Q: Which surface does this 84-residue minibinder cover on its target, a peptidoglycan DD-metalloendopeptidase family protein?

Target: MKLLWAIFFLSLLAACSSTPTGNADGAPAGFYRVKAGDTLYRIAKNNNQSVENIKAWNKLSSNDIEVGQLLRVSASSASVPAKPSSPAAKPATPKPTAAPRASINLIWPNAGNIVQKYAPPRNKGIDIAGNEGDTIVAAADGKVVYAGDGIRAYGNLLIIRHNDDYLTTYAHNQTLLVTEGAQVKQGQPVAKMGKTGTDSVKLHFEVRYKGQPIDPIGPLPDR

Starting binder: MRRRRRNRRIARRILRLARRFGDGDISFAAFFRRVAQHIGGLSLDDQRELLDIILDPYEPGESASGIRRLYRRLRRFARRLARQ

The predicted pose of the binder on its target:
Amino acid sequence: MKLLWAIFFLSLLAACSSTPTGNADGAPAGFYRVKAGDTLYRIAKNNNQSVENIKAWNKLSSNDIEVGQLLRVSASSASVPAKPSSPAAKPATPKPTAAPRASINLIWPNAGNIVQKYAPPRNKGIDIAGNEGDTIVAAADGKVVYAGDGIRAYGNLLIIRHNDDYLTTYAHNQTLLVTEGAQVKQGQPVAKMGKTGTDSVKLHFEVRYKGQPIDPIGPLPDR
Amino acid sequence: MRRRRRNRRIARRILRLARRFGDGDISFAAFFRRVAQHIGGLSLDDQRELLDIILDPYEPGESASGIRRLYRRLRRFARRLARQ
């Protein structure tokens, strides 16, 4: 009777008939199980696929993936040995219009007057005058992607990512009230105004659409 | 000579960090923070230009075109920096 237990344990390993054949990582053929440190870019590169194809096959609306997630990485019908049409990276994607370039609704991060206008290449944002210690608020909901002083030109710098398209930056602060990775709400206090990395007390505020600085007056409300 | 050697060292560090980020070894936030730690010796204009490059619109590790654009811009910046 005791020997049958040992045989039973061995037979459990053979009972995985529900798994298809083929993959060393325990995924069905044509699939890949996300591991720690993976990104969609890396998974796509390693499987000779585009990120766009993998997102389409898995119906992903964002680039977020989690460890243990099962991703389809094999072209069943979308990949041809010849060149798929270049637009095939975006077949029937919701980008026939510029609608995914959604506008953003900002609030003013501080009530002070503008003392320097948007004027690239010299000024890639606006400068708002005020007093040292004046409250700086987040212009929109977002996630803090940088909070630090490593870029001397900006002093104590805060960068908030609002969505796939928009960032804001808040420079010269005396104090940062939030840290990297924090979620923030529109109107939330995030810094105290200062003069770090500059000659006068001010907020240097940039709005970046797809990384490129734009005039903040556009997305900011009238005042 | 001393400026050129320092600039080459900074350029190599930035490119190594960008490769780690593109490979998914570090997050965007870690990439940005570590770049910021190494660029204090650059001119203010070079620091601003580098900020523009690394804020290029790409998801961290999710867009092959965005990662290639980052590498291309960083290599161009690094070559110019190494000649100064």

A: Mainly a hydrophobic patch formed by the target's Tyr146, Ile151, Tyr154 and Ile159, bordered by charged residues including Lys124, Arg152, Glu180 and Arg208. The binder lays its second and third helices across it. All structures and binding effects here are computed, not measured.

Q: Does the binder mutation L42I strengthen its hold on the target?

A: Yes, predicted binding improves, and L42I joins the running best. In the loop between those helices, Leu42 makes a backbone hydrogen bond to target Arg152, whereas Ile42 only grazes that residue. These contacts don't explain the gain.

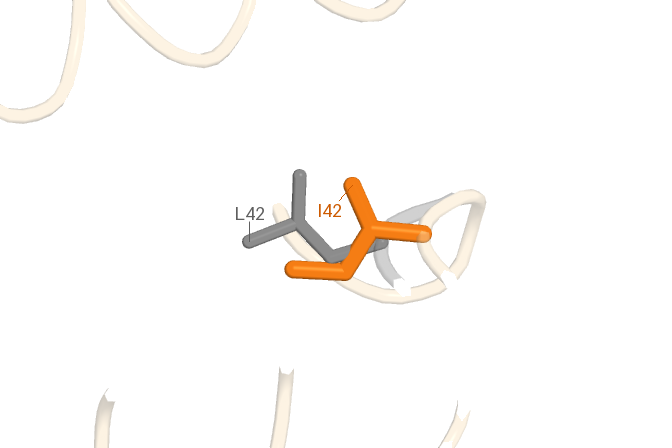
L42I is shown with the old side chain gray and the new one orange; target residues, blue in close-ups, are too distant to appear here. Only one of the repeated predictions is pictured each time, with dashes for its possible hydrogen bonds; the text goes by what most predictions agree on, which may be fewer bonds.

Q: Does I26H disrupt association with the target?

A: Yes, modelled association is weaker than for the running best. Neither residue at this loop position keeps a target contact, and binder Leu55 gains one with target Leu167, so the cause is unclear.

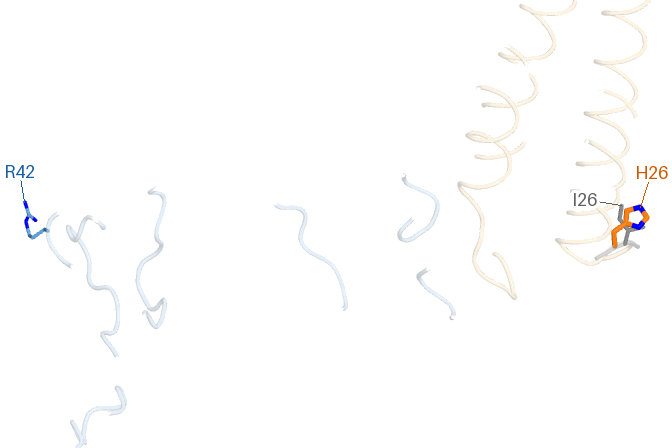
I26H is shown with target Arg42.

Q: Would passing over F28Y mean missing a better binder?

A: No, predicted binding declines. Neither ring engages the target steadily from helix 2, yet the binder shifts, so the added hydroxyl may act indirectly.

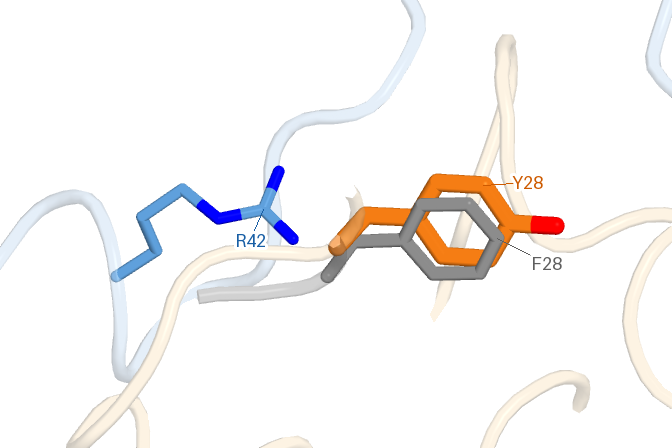
F28Y is shown with target Arg42.

Q: Can you tell me whether A30Y damages the interface?

A: Yes, binding is expected to suffer. Alanine and tyrosine at this helix 2 site both just brush target Glu180. The binder moves, bringing its Tyr58 against target Leu167 and its Pro60 against target Asp164, but extra contacts need not mean a better fit.

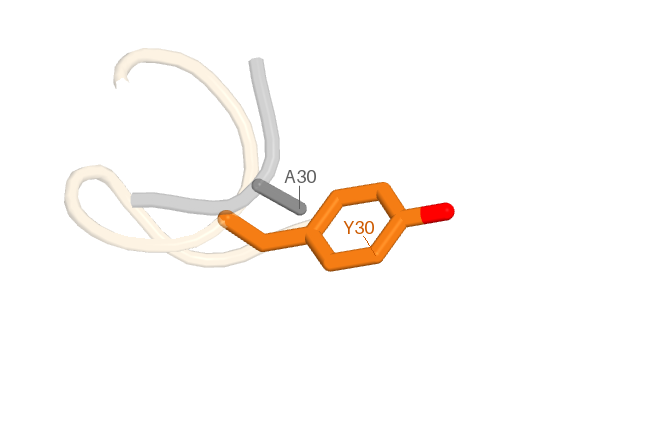
A30Y is shown with no target residue near enough to draw.

Q: Does D52Q tighten the binder's hold?

A: No, predicted binding gets far weaker. Asp52, in helix 3, forms salt bridges with target Lys124 and Arg208. Glutamine hydrogen-bonds to both and to target Tyr154, but a neutral amide apparently cannot replace a negative charge between two positive side chains.

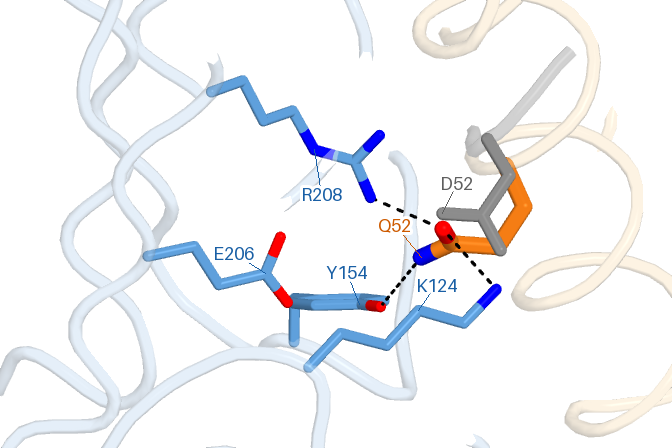
D52Q is shown with target Lys124, Tyr154, Glu206 and Arg208.

Q: Does D23W interfere with association?

A: Yes, computed association weakens. Asp23, in helix 1, pairs with the positive charge of target Lys45. Tryptophan gives up that salt bridge without finding a lasting contact, and the binder repositions.

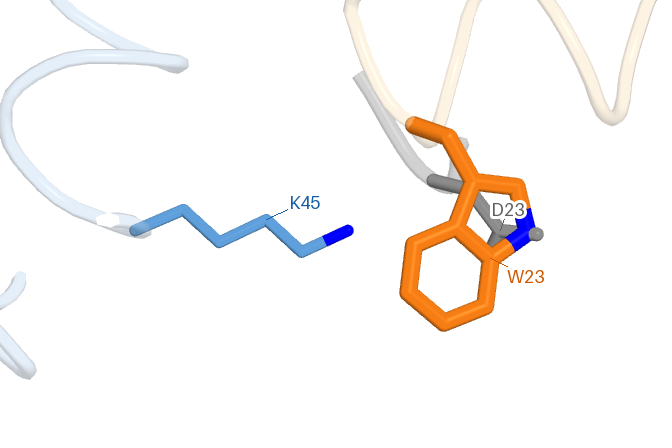
D23W is shown with target Lys45.

Q: If I skip G40N, do I miss a better binder?

A: No, modelled binding falls. The backbone of loop residue Gly40 hydrogen-bonds to target Arg152, while asparagine hardly reaches it and the binder shifts. Glycine may permit a backbone shape that this bond needs.

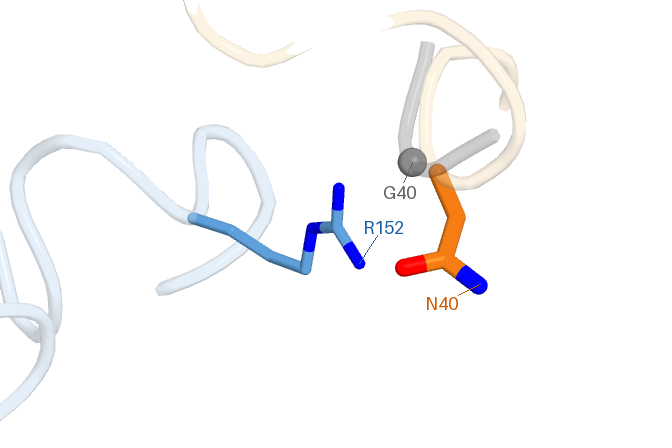
G40N is shown with target Arg152.

Q: Does D23L harm the interface?

A: Yes, binding is predicted to suffer. As with tryptophan, the salt bridge to target Lys45 disappears and the binder moves. Two different hydrophobic replacements faring alike suggests that the charge matters.

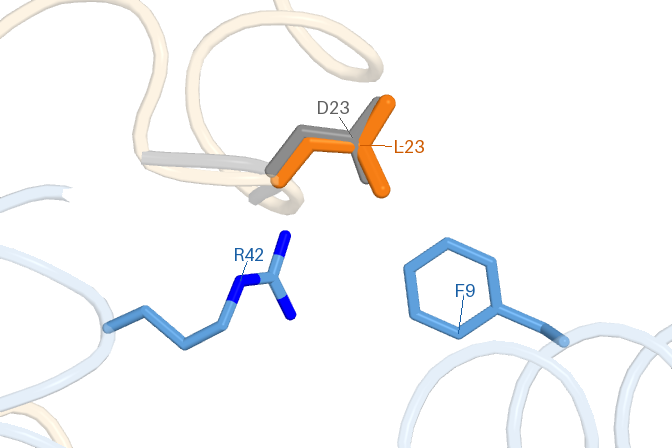
D23L is shown with target Phe9 and Arg42, the old binder overlaid on the new pose.

Q: Does R48K strengthen binding?

A: No, predicted binding stays roughly where it was, so Arg48 remains. Either side chain rests against target Ala153 and Tyr154 from helix 3, plausibly through its long hydrocarbon stem. Binder Tyr58 picks up contacts with target Asn163, Asp164 and Asp165, without evident benefit.

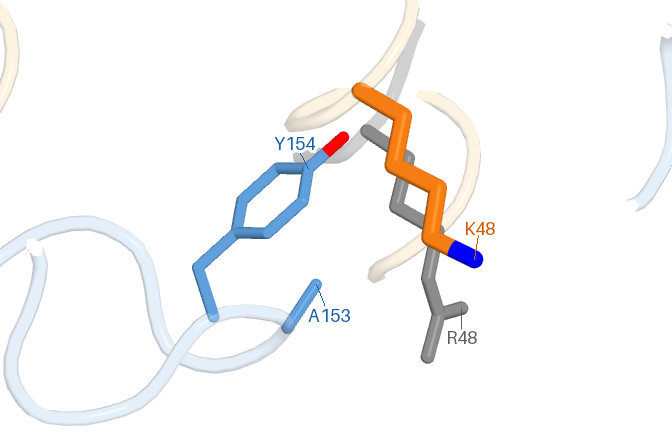
R48K is shown with target Ala153 and Tyr154.

Q: Does F32P disrupt association?

A: Yes, severely in the prediction. Phe32 reaches from helix 2 to target Tyr146, Ile151 and Ile159; proline keeps only Tyr146, and the binder shifts. Proline lacks the backbone hydrogen that a helix needs for bonding, so distortion may matter more than the lost contacts.

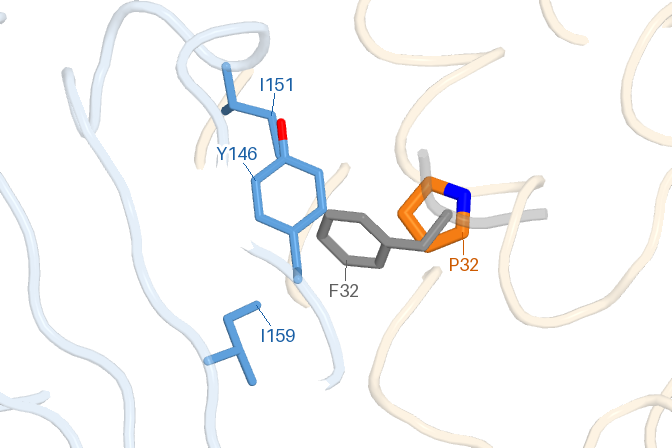
F32P is shown with target Tyr146, Ile151 and Ile159.

Q: Would leaving out L44W cost me a better binder?

A: No, expected binding declines. Leu44, in helix 3, lies against target Arg152 and Ala153. Tryptophan retains both and adds target Gly197, but the binder settles differently, perhaps to accommodate the bulky ring.

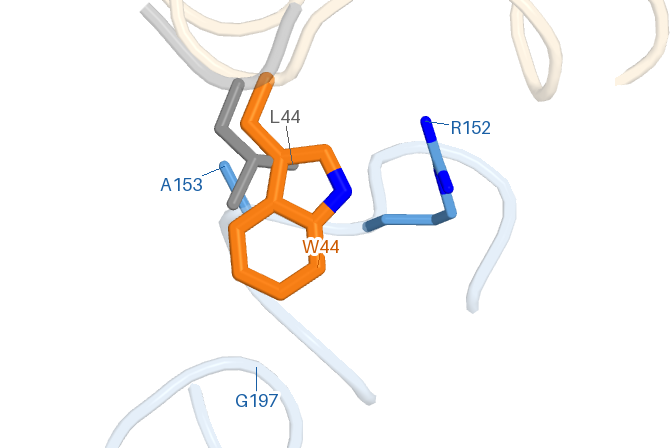
L44W is shown with target Arg152, Ala153 and Gly197.

Q: Can you say whether F32L damages the interface?

A: It doesn't: predicted binding benefits greatly, and F32L joins L42I in the running best. Leucine keeps target Tyr146 while losing target Ile151 and Ile159. Meanwhile, binder Ala29, Arg33 and Leu51 gain packing against target Val145, Glu180 and Ile151, respectively. A smaller hydrophobic residue that, unlike proline, suits a helix may let both helices seat better.

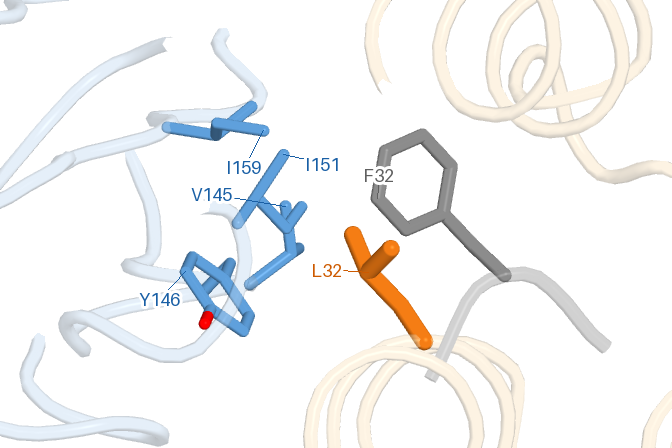
F32L is shown with target Val145, Tyr146, Ile151 and Ile159.

Q: Does G41P strengthen the hold of this new running best?

A: No, modelled binding is about the same, and Gly41 stays. This loop glycine has no stable target partner, and proline only skims target Arg152. The loop seems to tolerate stiffening here.

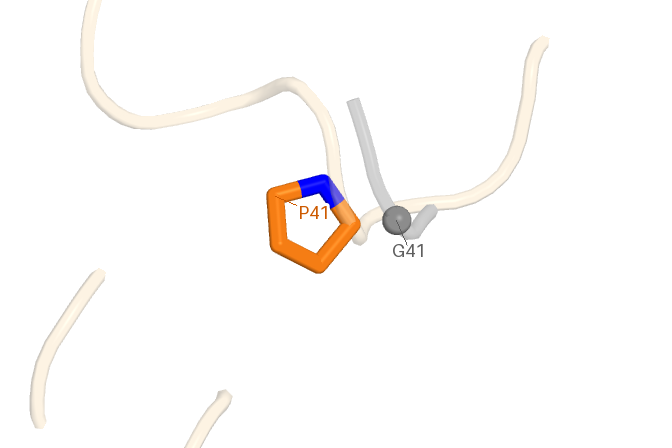
G41P is shown with no target residue near enough to draw.

Q: Does D56E disturb association?

A: No, computed association is essentially unaffected, although the binder shifts. Asp56, in helix 3, lightly touches target Lys210 and Gly211. Glutamate keeps the charge and extends that faint contact to target Gln212. The mutation isn't carried forward.

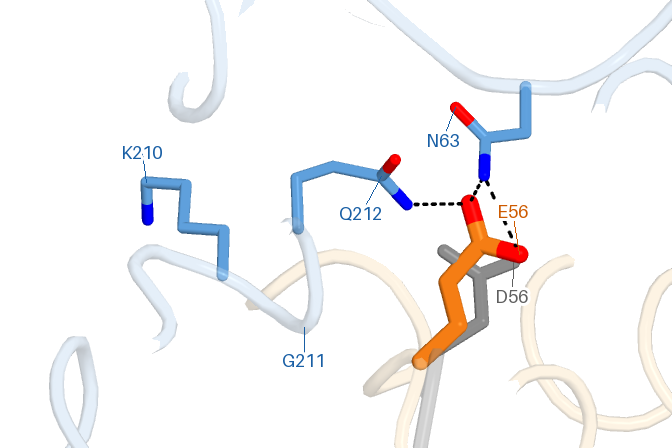
D56E is shown with target Asn63, Lys210, Gly211 and Gln212, the old binder overlaid on the new pose.

Q: Would omitting S27N mean missing a better binder?

A: No, it is predicted to bind about equally, so Ser27 stays. Serine makes no persistent target contact from this loop, and asparagine scarcely meets target Thr39.

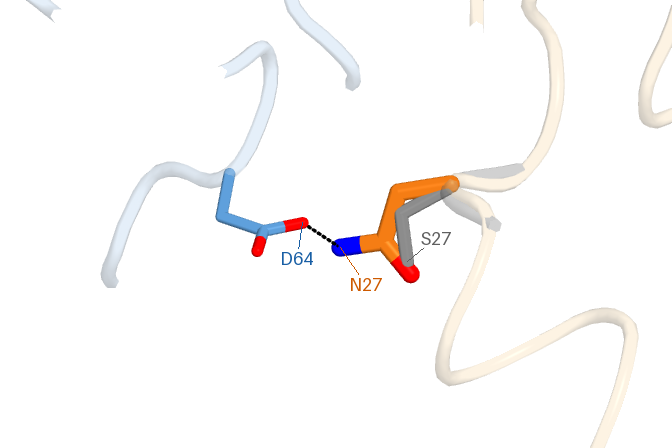
S27N is shown with target Asp64, the old binder overlaid on the new pose.

Q: Does L51F damage the interface?

A: Yes, predicted binding suffers badly. Leu51, in helix 3, nestles against target Ile151 and Tyr154. Phenylalanine also reaches target Leu157 and Ile159, but binder Gln47 loses its packing with target Ile151, as does binder Leu55 with target Ile159. The larger ring may wedge its neighbours away from the patch.

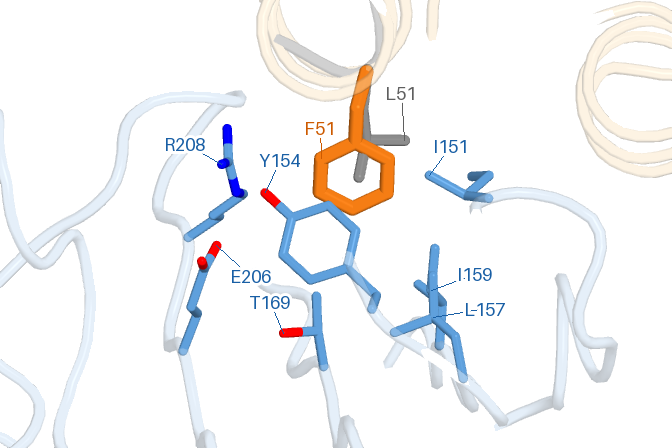
L51F is shown with target residues including Ile151, Tyr154, Leu157 and Ile159, the old binder overlaid on the new pose.

Q: Does G24H give a firmer hold?

A: No, expected binding stays about level. Histidine leans on target Tyr41, where the loop glycine has no regular contact, and the binder moves. This step leaves the running best unchanged.

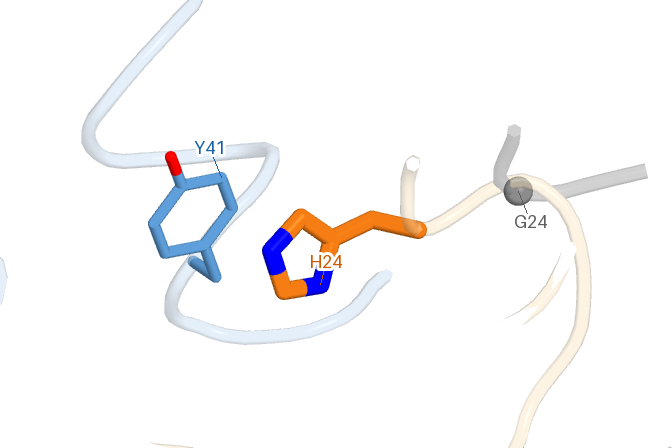
G24H is shown with target Tyr41.

Q: Does G61E disrupt association?

A: No, modelled association hardly changes, and Gly61 stays. Glycine holds no target contact from this loop, while glutamate merely grazes target Asn63 and forms no salt bridge with the target.

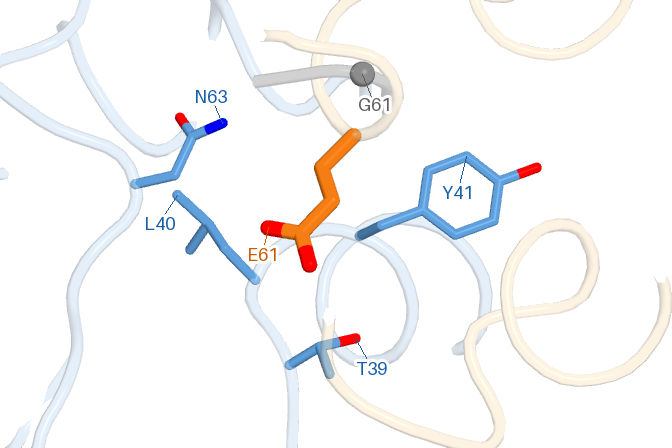
G61E is shown with target Thr39, Leu40, Tyr41 and Asn63, the old binder overlaid on the new pose.

Q: Which design is best overall?

A: The one carrying L42I and F32L. It is predicted to bind far better than the starting design, with a confidently modelled interface.

Its sequence: MRRRRRNRRIARRILRLARRFGDGDISFAAFLRRVAQHIGGISLDDQRELLDIILDPYEPGESASGIRRLYRRLRRFARRLARQ

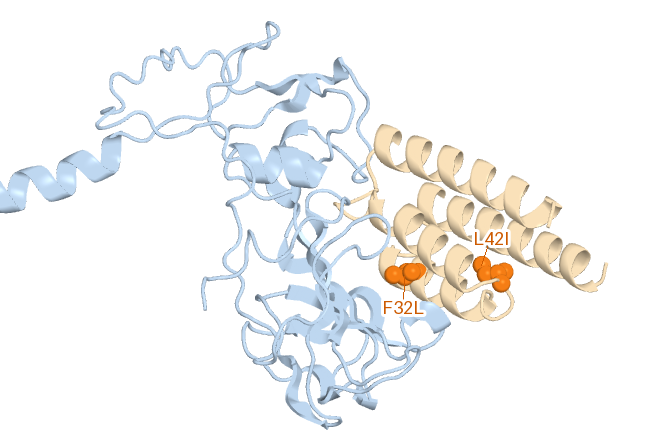
The final complex shows the target in pale blue and the binder in pale orange, with binder Leu32 and Ile42 as orange spheres.

Q: What does this target want from a binder?

A: The predictions favor medium-sized hydrophobic side chains at the centre: binder Leu32 on target Tyr146, binder Leu51 on target Ile151 and Tyr154, and binder Leu55 on target Ile159 and Leu167. Around them they favor complementary charges, especially binder Asp52 between target Lys124 and Arg208. Binder Asp23 also seems worth keeping, and binder Arg33 pairs with target Glu180, though no step tests it. Beside target Arg152, they favor binder Gly40 and Ile42, both making backbone hydrogen bonds to it in the final model.

They disfavor phenylalanine at binder positions 32 and 51, tryptophan at 44, proline at 32, and removing the negative charge at 23 or 52. On this surface, side chains that let their neighbours fit appear to do better than larger ones that touch more of the target.